# A helical minibinder against a DUF3833 protein

The starting design is a 74-residue minibinder whose four helices sit against strands and loops of its target, a DUF3833 family protein from Rhizobiaceae.

Target: MKIASTALFAASLAASLLSVSSGAFAQSASGMRETVMERFFRGQTTAEGTFRAINGTRRELDIALRGTVTKTGLTLREDIRYNDGQKERKTWHFVRTGPATYSGTREDVIGGTTVRVDGNVVRFNYLVDLDPGPKQDVYRFFDTLTFSRDGKTMSNTAVVWKTILPVARVKIDFRK

Starting design: MTKEEKLEKLFKELFREKLGDDEEEIDNMIARAREKDAKGFAEYAKELKIYIADANEESKEILKKYYERLIEIQ

Backbone model:
């Protein structure tokens, strides 16, 4: 069955980056001030989380992340390991489009997404094609990232929709 | 209650039972559902029936109860 056997669970977003300059914040490549996303995800981060679906599917996952702040924004590689031994790699490309916005793409995301930064909270939603063959299996993810005040942790929650039905929930905790 | 309100209540109960008891997230799921097409209620029943077929045994019994209530509202 599609939901039970899919690579859906790369859905959650992670970010991060190479080492940060000591004693000074780095500006983004666009000349705008770096966002909480760039500060947190620069370099290496880790995460662990869970996926729950209304059909009873539950998976646990660990993520190792590497983020690179570039002239145009943030490139974020995610190496994901599931509790059944399956592994995936997904790479987000976030391009700055304003002081608090990005345009984002990923290998399995249809089209793209607009990422909005509002203080310590980041929100975006995107369509994921979980079965790229002729038979579409498309889900929409609604992600909320909440960054801690000290910059060392972040909580990502996501709700997954099949058309108009919420079918799954993702909760991932990140640490720097 | 209107038909839409009955469906909203039913989906809140389903989400609470299967996806977690975070009331703020449940309310957000419902608010997102309300933004969708009004024809979406017939599609809800269709999608839920598909998920029943794919569910593990415990979840299947739970989802069947919600499906029967959904059909009754229709």
């Amino acid at each position: 069955m599609k939901i039970a056997s899919t690579a859906l669970f790369a859905a959650s977003l992670a970010a991060s980056l190479l080492s940060v300059s000591s004693g000074a914040f780095a500006q983004s490549a666009s000349g705008m001030r770096e966002t909480v996303m760039e500060r947190f995800f620069r370099g290496q981060t880790t995460a662990e989380g869970t996926f729950r679906a209304i059909n009873g599917t539950r998976r646990e996952l660990d993520i190792a992340l590497r983020g690179t702040v570039t002239k145009t924004g943030l490139t974020l590689r995610e190496d994901i390991r599931y509790n059944d031994g399956q592994k995936e790699r997904k790479t987000w490309h976030f391009v700055r489009t304003g002081p608090a916005t990005y345009s984002g793409t990923r290998e399995d995301v249809i089209g793209g997404t607009t990422v909005r930064v509002d203080g310590n909270v980041v929100r975006f939603n995107y369509l994921v094609d979980l079965d790229p063959g002729p038979k579409q299996d498309v889900y929409r993810f609604f992600d909320t990232l909440t960054f801690s005040r000290d910059g060392k942790t972040m909580s990502n929650t996501a709700v997954v929709w099949k058309t108009i039905l919420p079918v799954a929930r993702v909760k991932i905790d990140f640490r720097k | 209650m209107t038909k839409e309100e009955k469906l909203e209540k039913l989906f809140k109960e389903l989400f609470r039972e299967k996806l977690g008891d975070d009331e703020e997230e449940i309310d957000n799921m419902i608010a997102r559902a309300r933004e969708k097409d009004a024809k979406g209620f017939a599609e809800y029943a269709k999608e839920l029936k598909i998920y029943i077929a794919d569910a593990n045994e415990e979840s299947k019994e739970i989802l069947k109860k919600y499906y029967e209530r959904l059909i009754e509202i229709q």

Binder F15, M29, Y44 and E47 gather around target loop residues I164, L165 and P166, while binder K18, L19, Y51 and L63 meet target I54 on another loop. All structures and effects here come from a structural model, so they are plausible predictions that no measurement has verified.

Each mutant is compared with the baseline, the best design so far. Changes always refer to the binder.

## Helices 3 and 4

Is binding impaired by L63Y?

Prediction: Yes, impaired. In helix 4, L63 rests against target I54. With tyrosine there, the binder cannot be placed reliably, so poor accommodation of the larger ring is only a guess.

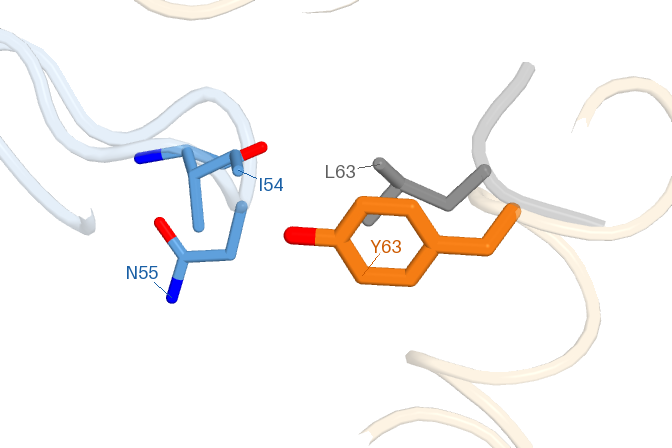
L63Y near target I54 and N55, with the old side chain gray, the new one orange and target residues blue. Dashes in these pictures mark polar contacts in a single prediction; some don't hold up in repeat predictions, and the text doesn't count them.

Could I50E give the binder a tighter hold on the target?

Prediction: Yes, a tighter hold. Neither side chain at this helix 3 position makes lasting contact with the target, but nearby binder E47 gains a hydrogen bond to target T163, suggesting an indirect benefit. I50E joins the baseline.

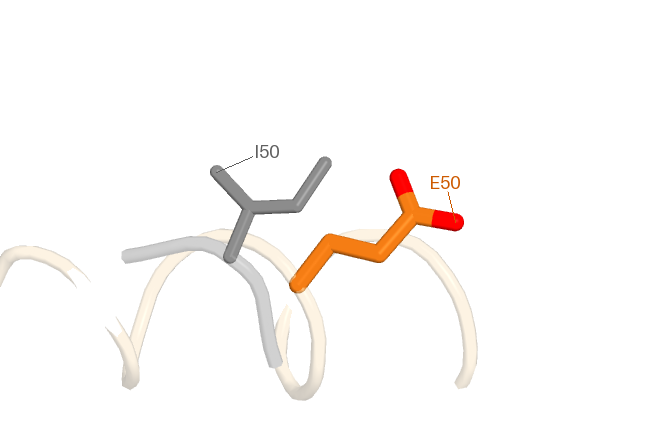
I50E, with no target residue close enough to draw.

How does predicted affinity respond to G40I?

Prediction: It falls. Glycine in helix 3 only grazes target I164, whereas isoleucine settles against it. A new hydrophobic contact would normally help, so the contacts leave this loss unexplained.

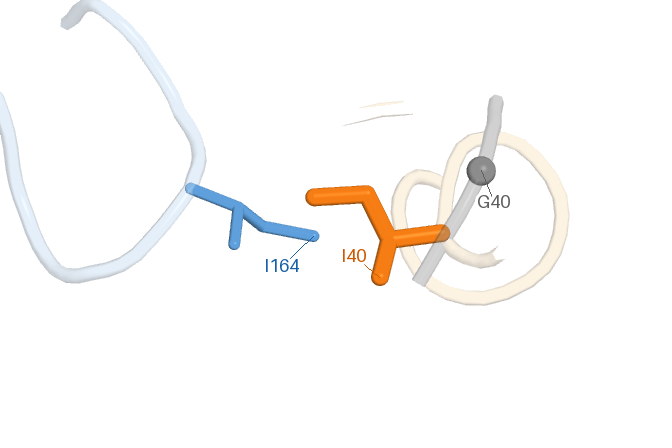
G40I beside target I164.

Does R32K+L63F retain, exceed or fall short of the baseline's binding?

Prediction: It falls short. In helix 2, lysine keeps arginine's contact with target W161 but loses target F142. Phenylalanine at 63 still meets target I54, while binder A55 and S59 leave target N55. Either change could be responsible.

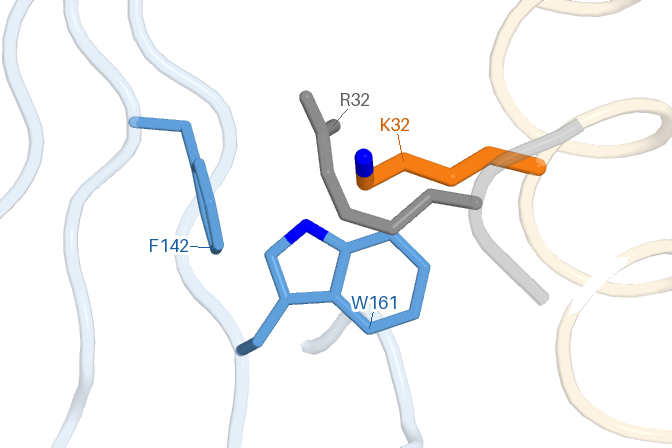
R32K beside target F142 and W161.

## Helix 1 and the target loops

Does F15L impair binding?

Prediction: Yes, it does. Leucine touches target P166 as phenylalanine does, but binder L63 loses target I54. Aromatic rings often stack well on proline, which may favor phenylalanine here.

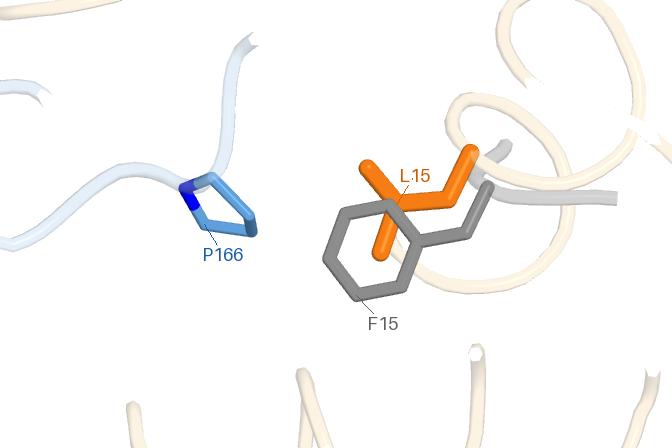
F15L beside target P166.

Could K18F+G40R tighten the binder's hold?

Prediction: No, the hold loosens. Phenylalanine keeps lysine's contact with target I54 and adds target G56, while arginine, like glycine, hardly reaches target I164. Binder S59 loses target N55. Since G40I also does worse, replacing the glycine may be part of the cost.

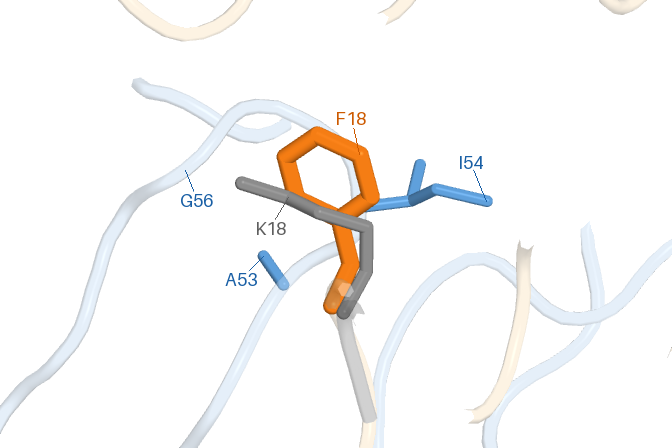
K18F beside target A53, I54 and G56.

## Helices 2 and 3 across the strands and loop

What happens to predicted affinity with E25Y+Y44M?

Prediction: It rises sharply. In the baseline, E25 of helix 2 only skims target T157, V159 and R169. Tyrosine lies against them and hydrogen-bonds to the backbone of target V170, though binder D22 loses its salt bridge to target R169.

In helix 3, Y44 touches target I164, while methionine also reaches target L165 and P166, perhaps because its flexible, nonpolar chain follows the loop's shape. Neither change can be credited alone, and both enter the baseline.

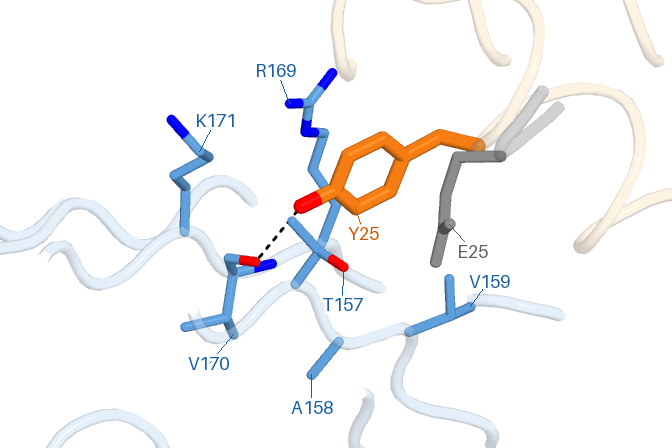
E25Y beside target T157, A158, V159, R169, V170 and K171.

Does E43V+M44I match, exceed or fall short of the baseline's binding?

Prediction: It falls far short. Valine at 43 in helix 3 keeps glutamate's contact with target I164. Isoleucine at 44 also touches that residue but gives up target L165 and P166, and binder Y25 loses its hydrogen bond. Both new side chains branch close to the backbone, which may limit reach and suit the helix poorly.

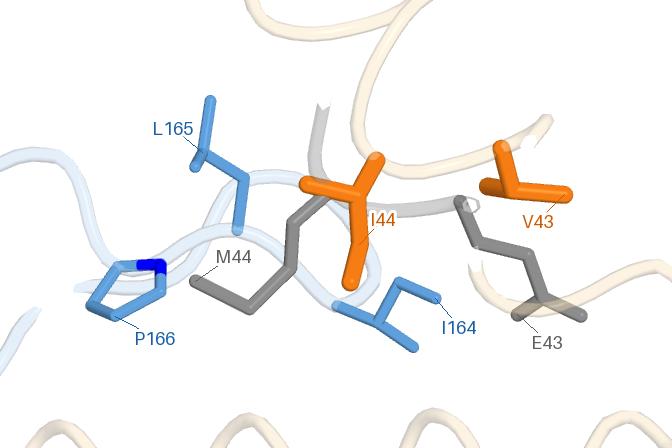
M44I and E43V beside target I164, L165 and P166.

Is binding impaired by Y25E+R32P?

Prediction: Not at all; it's enhanced. Restoring glutamate trades tyrosine's broad strand contacts and hydrogen bond for a salt bridge to the positively charged target R169. Proline keeps arginine's contact with target W161 and adds target I164. Although proline often disrupts helices, its compact ring may suit this nonpolar patch. Their separate effects are unknown, and both changes are carried forward.

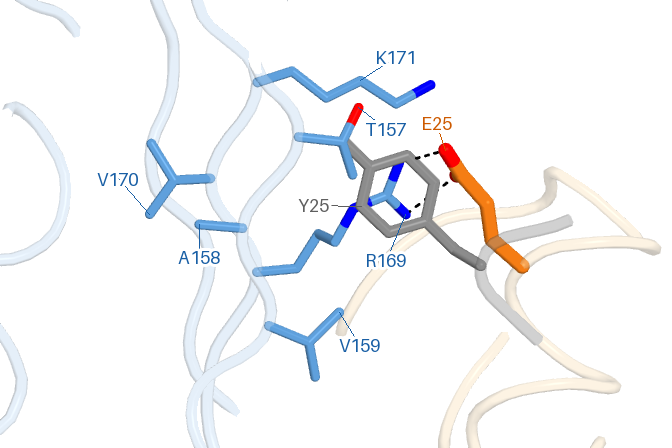
Y25E beside target T157, A158, V159, R169, V170 and K171.

Could G40I+M44Y give a tighter hold?

Prediction: No, a much looser one. Isoleucine again makes fuller contact with target I164, and tyrosine adds target P166 to methionine's contacts. However, binder F15 loses target L165, binder L19 loses target P166, and binder E47 loses a hydrogen bond to target T163. The added bulk may shift the loop away from these partners.

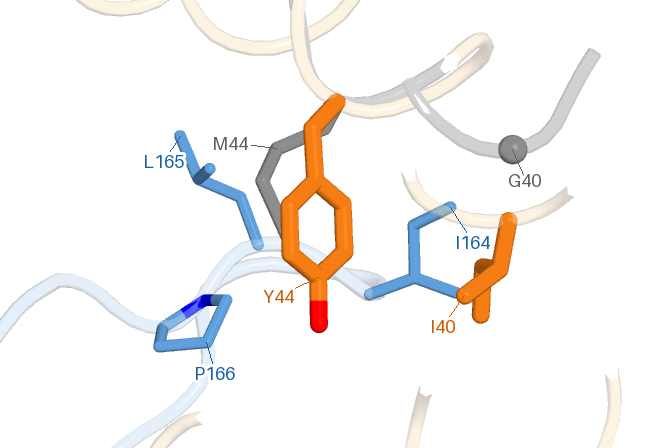
M44Y and G40I beside target I164, L165 and P166.

How does M29S+M44Y affect predicted affinity?

Prediction: It falls. In helix 2, serine keeps target P166 and hydrogen-bonds to target R169, but lacks methionine's hydrophobic contact with target V159. Tyrosine again adds target P166, and binder F15 and L19 lose the same contacts as in the previous mutant. That repetition points toward M44Y without isolating it.

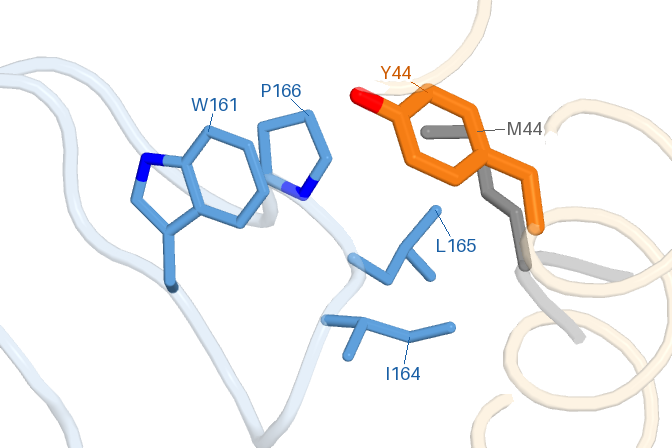
M44Y beside target W161, I164, L165 and P166.

## Around target I54 and W161

Does L63R retain the baseline's binding, exceed it or fall short?

Prediction: It falls short. Leucine now only brushes target I54, and arginine finds no stable partner. Binder E47 loses hydrogen bonds to the backbone of target I164 and L165. With tyrosine also doing worse, as does the mutant containing phenylalanine, leucine may matter for the binder's own packing.

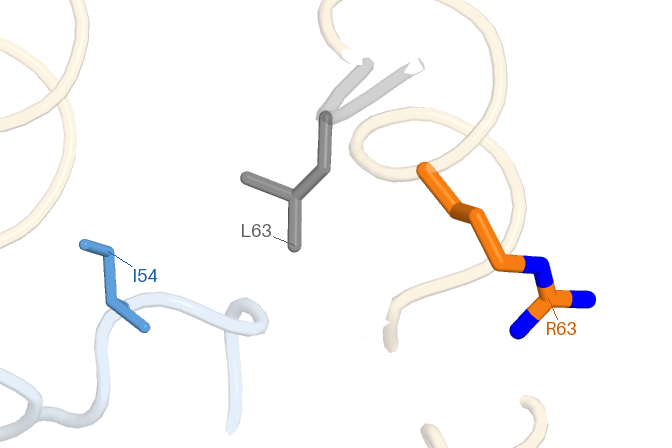
L63R near target I54.

Does K18Y+K36N impair binding?

Prediction: No, it's roughly preserved, and the baseline stays. Tyrosine keeps target I54 and adds target G56, while position 36 in helix 2 remains at the fringe of target I164. Packing gained elsewhere may offset the loss of the backbone hydrogen bond between binder N56 and target N55.

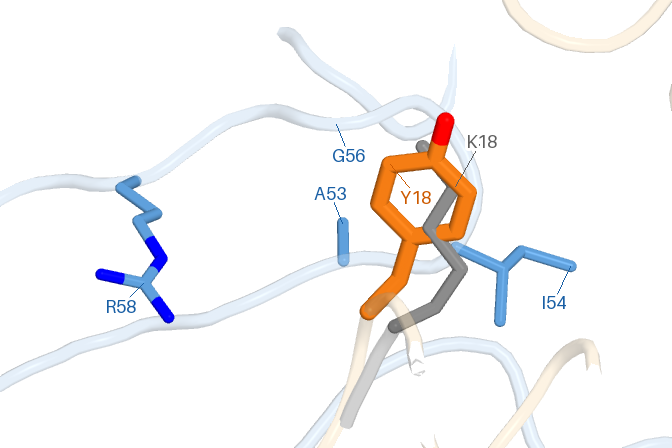
K18Y beside target A53, I54, G56 and R58.

Could L48A+Y51I strengthen the hold?

Prediction: No, it becomes far looser. In helix 3, alanine sits more closely against target L165 than leucine does. Isoleucine at 51 keeps target I3, I54 and V167 and adds target L165, but loses tyrosine's reach to target M1, Y139 and K162. Binder E47 also loses hydrogen bonds to the loop backbone. The missing ring is a plausible cause, though shrinking L48 may contribute.

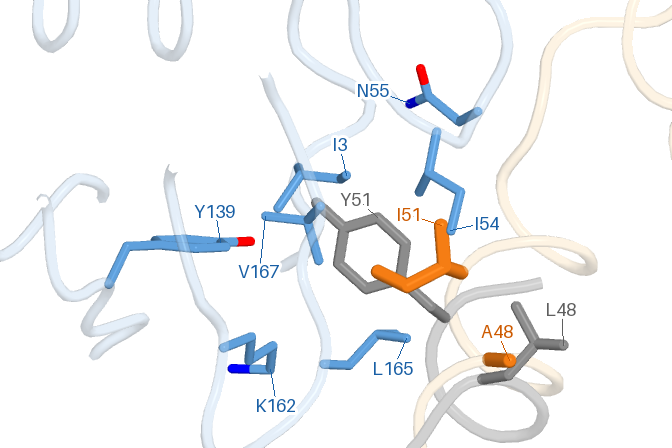
Y51I and L48A among target I3, I54, N55, Y139, K162, L165 and V167.

What does P32D+E50D do to predicted affinity?

Prediction: It falls steeply. Aspartate at 32 keeps target W161 but loses target I164, and position 50 still has no lasting target contact. Binder F15 and L19 lose loop contacts too. A charge may be unwelcome beside this nonpolar patch, and aspartate's weak helix preference could matter at 50.

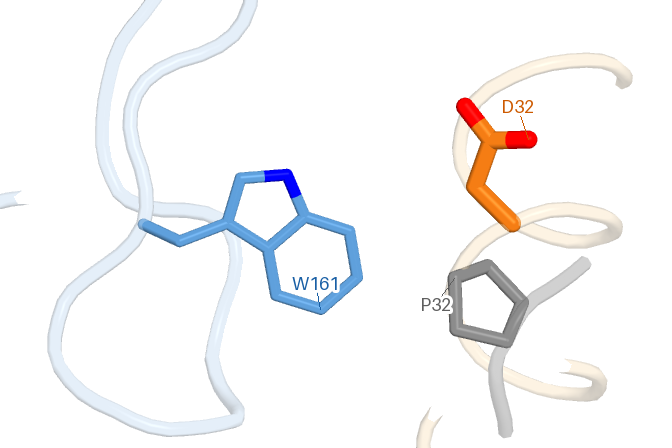
P32D beside target W161, with the old binder laid onto the new pose.

## The whole interface

The best design overall is the Y25E+R32P mutant, which differs from the start by R32P+Y44M+I50E. It is predicted to bind far better than the start, with a confidently modelled interface.

Final design: MTKEEKLEKLFKELFREKLGDDEEEIDNMIAPAREKDAKGFAEMAKELKEYIADANEESKEILKKYYERLIEIQ

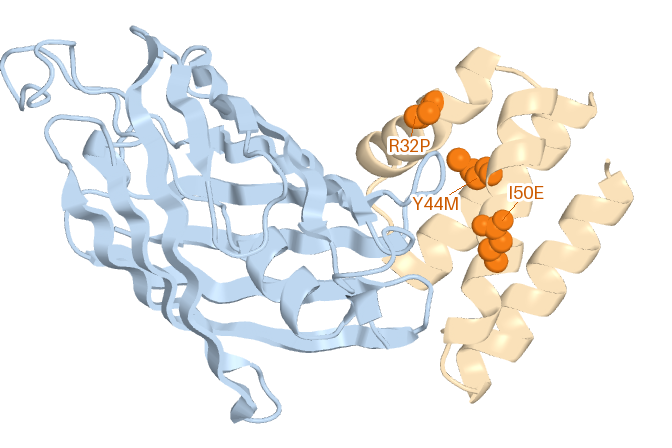
The final complex, with the target pale blue, the binder pale orange and side chains that differ from the start as orange spheres.

The predictions favor nonpolar coverage of target W161 and the I164–P166 loop: an aromatic ring at binder position 15, flexible methionines at 29 and 44, and compact proline at 32. The evidence at 29, 32 and 44 comes from paired changes. Binder L19 and the broad ring of Y51 link this region to target I54.

The favored polar contacts are binder E47 with target T163 and the loop backbone, binder E25 with target R169, and the backbone pairing of binder N56 with target N55. Glutamate is preferred over isoleucine at binder position 50, despite lying outside the contact surface.

The predictions argue against enlarging binder G40, replacing L63, shrinking F15 or the L48/Y51 pair, and combinations that put isoleucine or tyrosine at 44 or aspartate at 32 and 50. Extra contact at one position often accompanies losses elsewhere, so each change is best judged across the whole interface.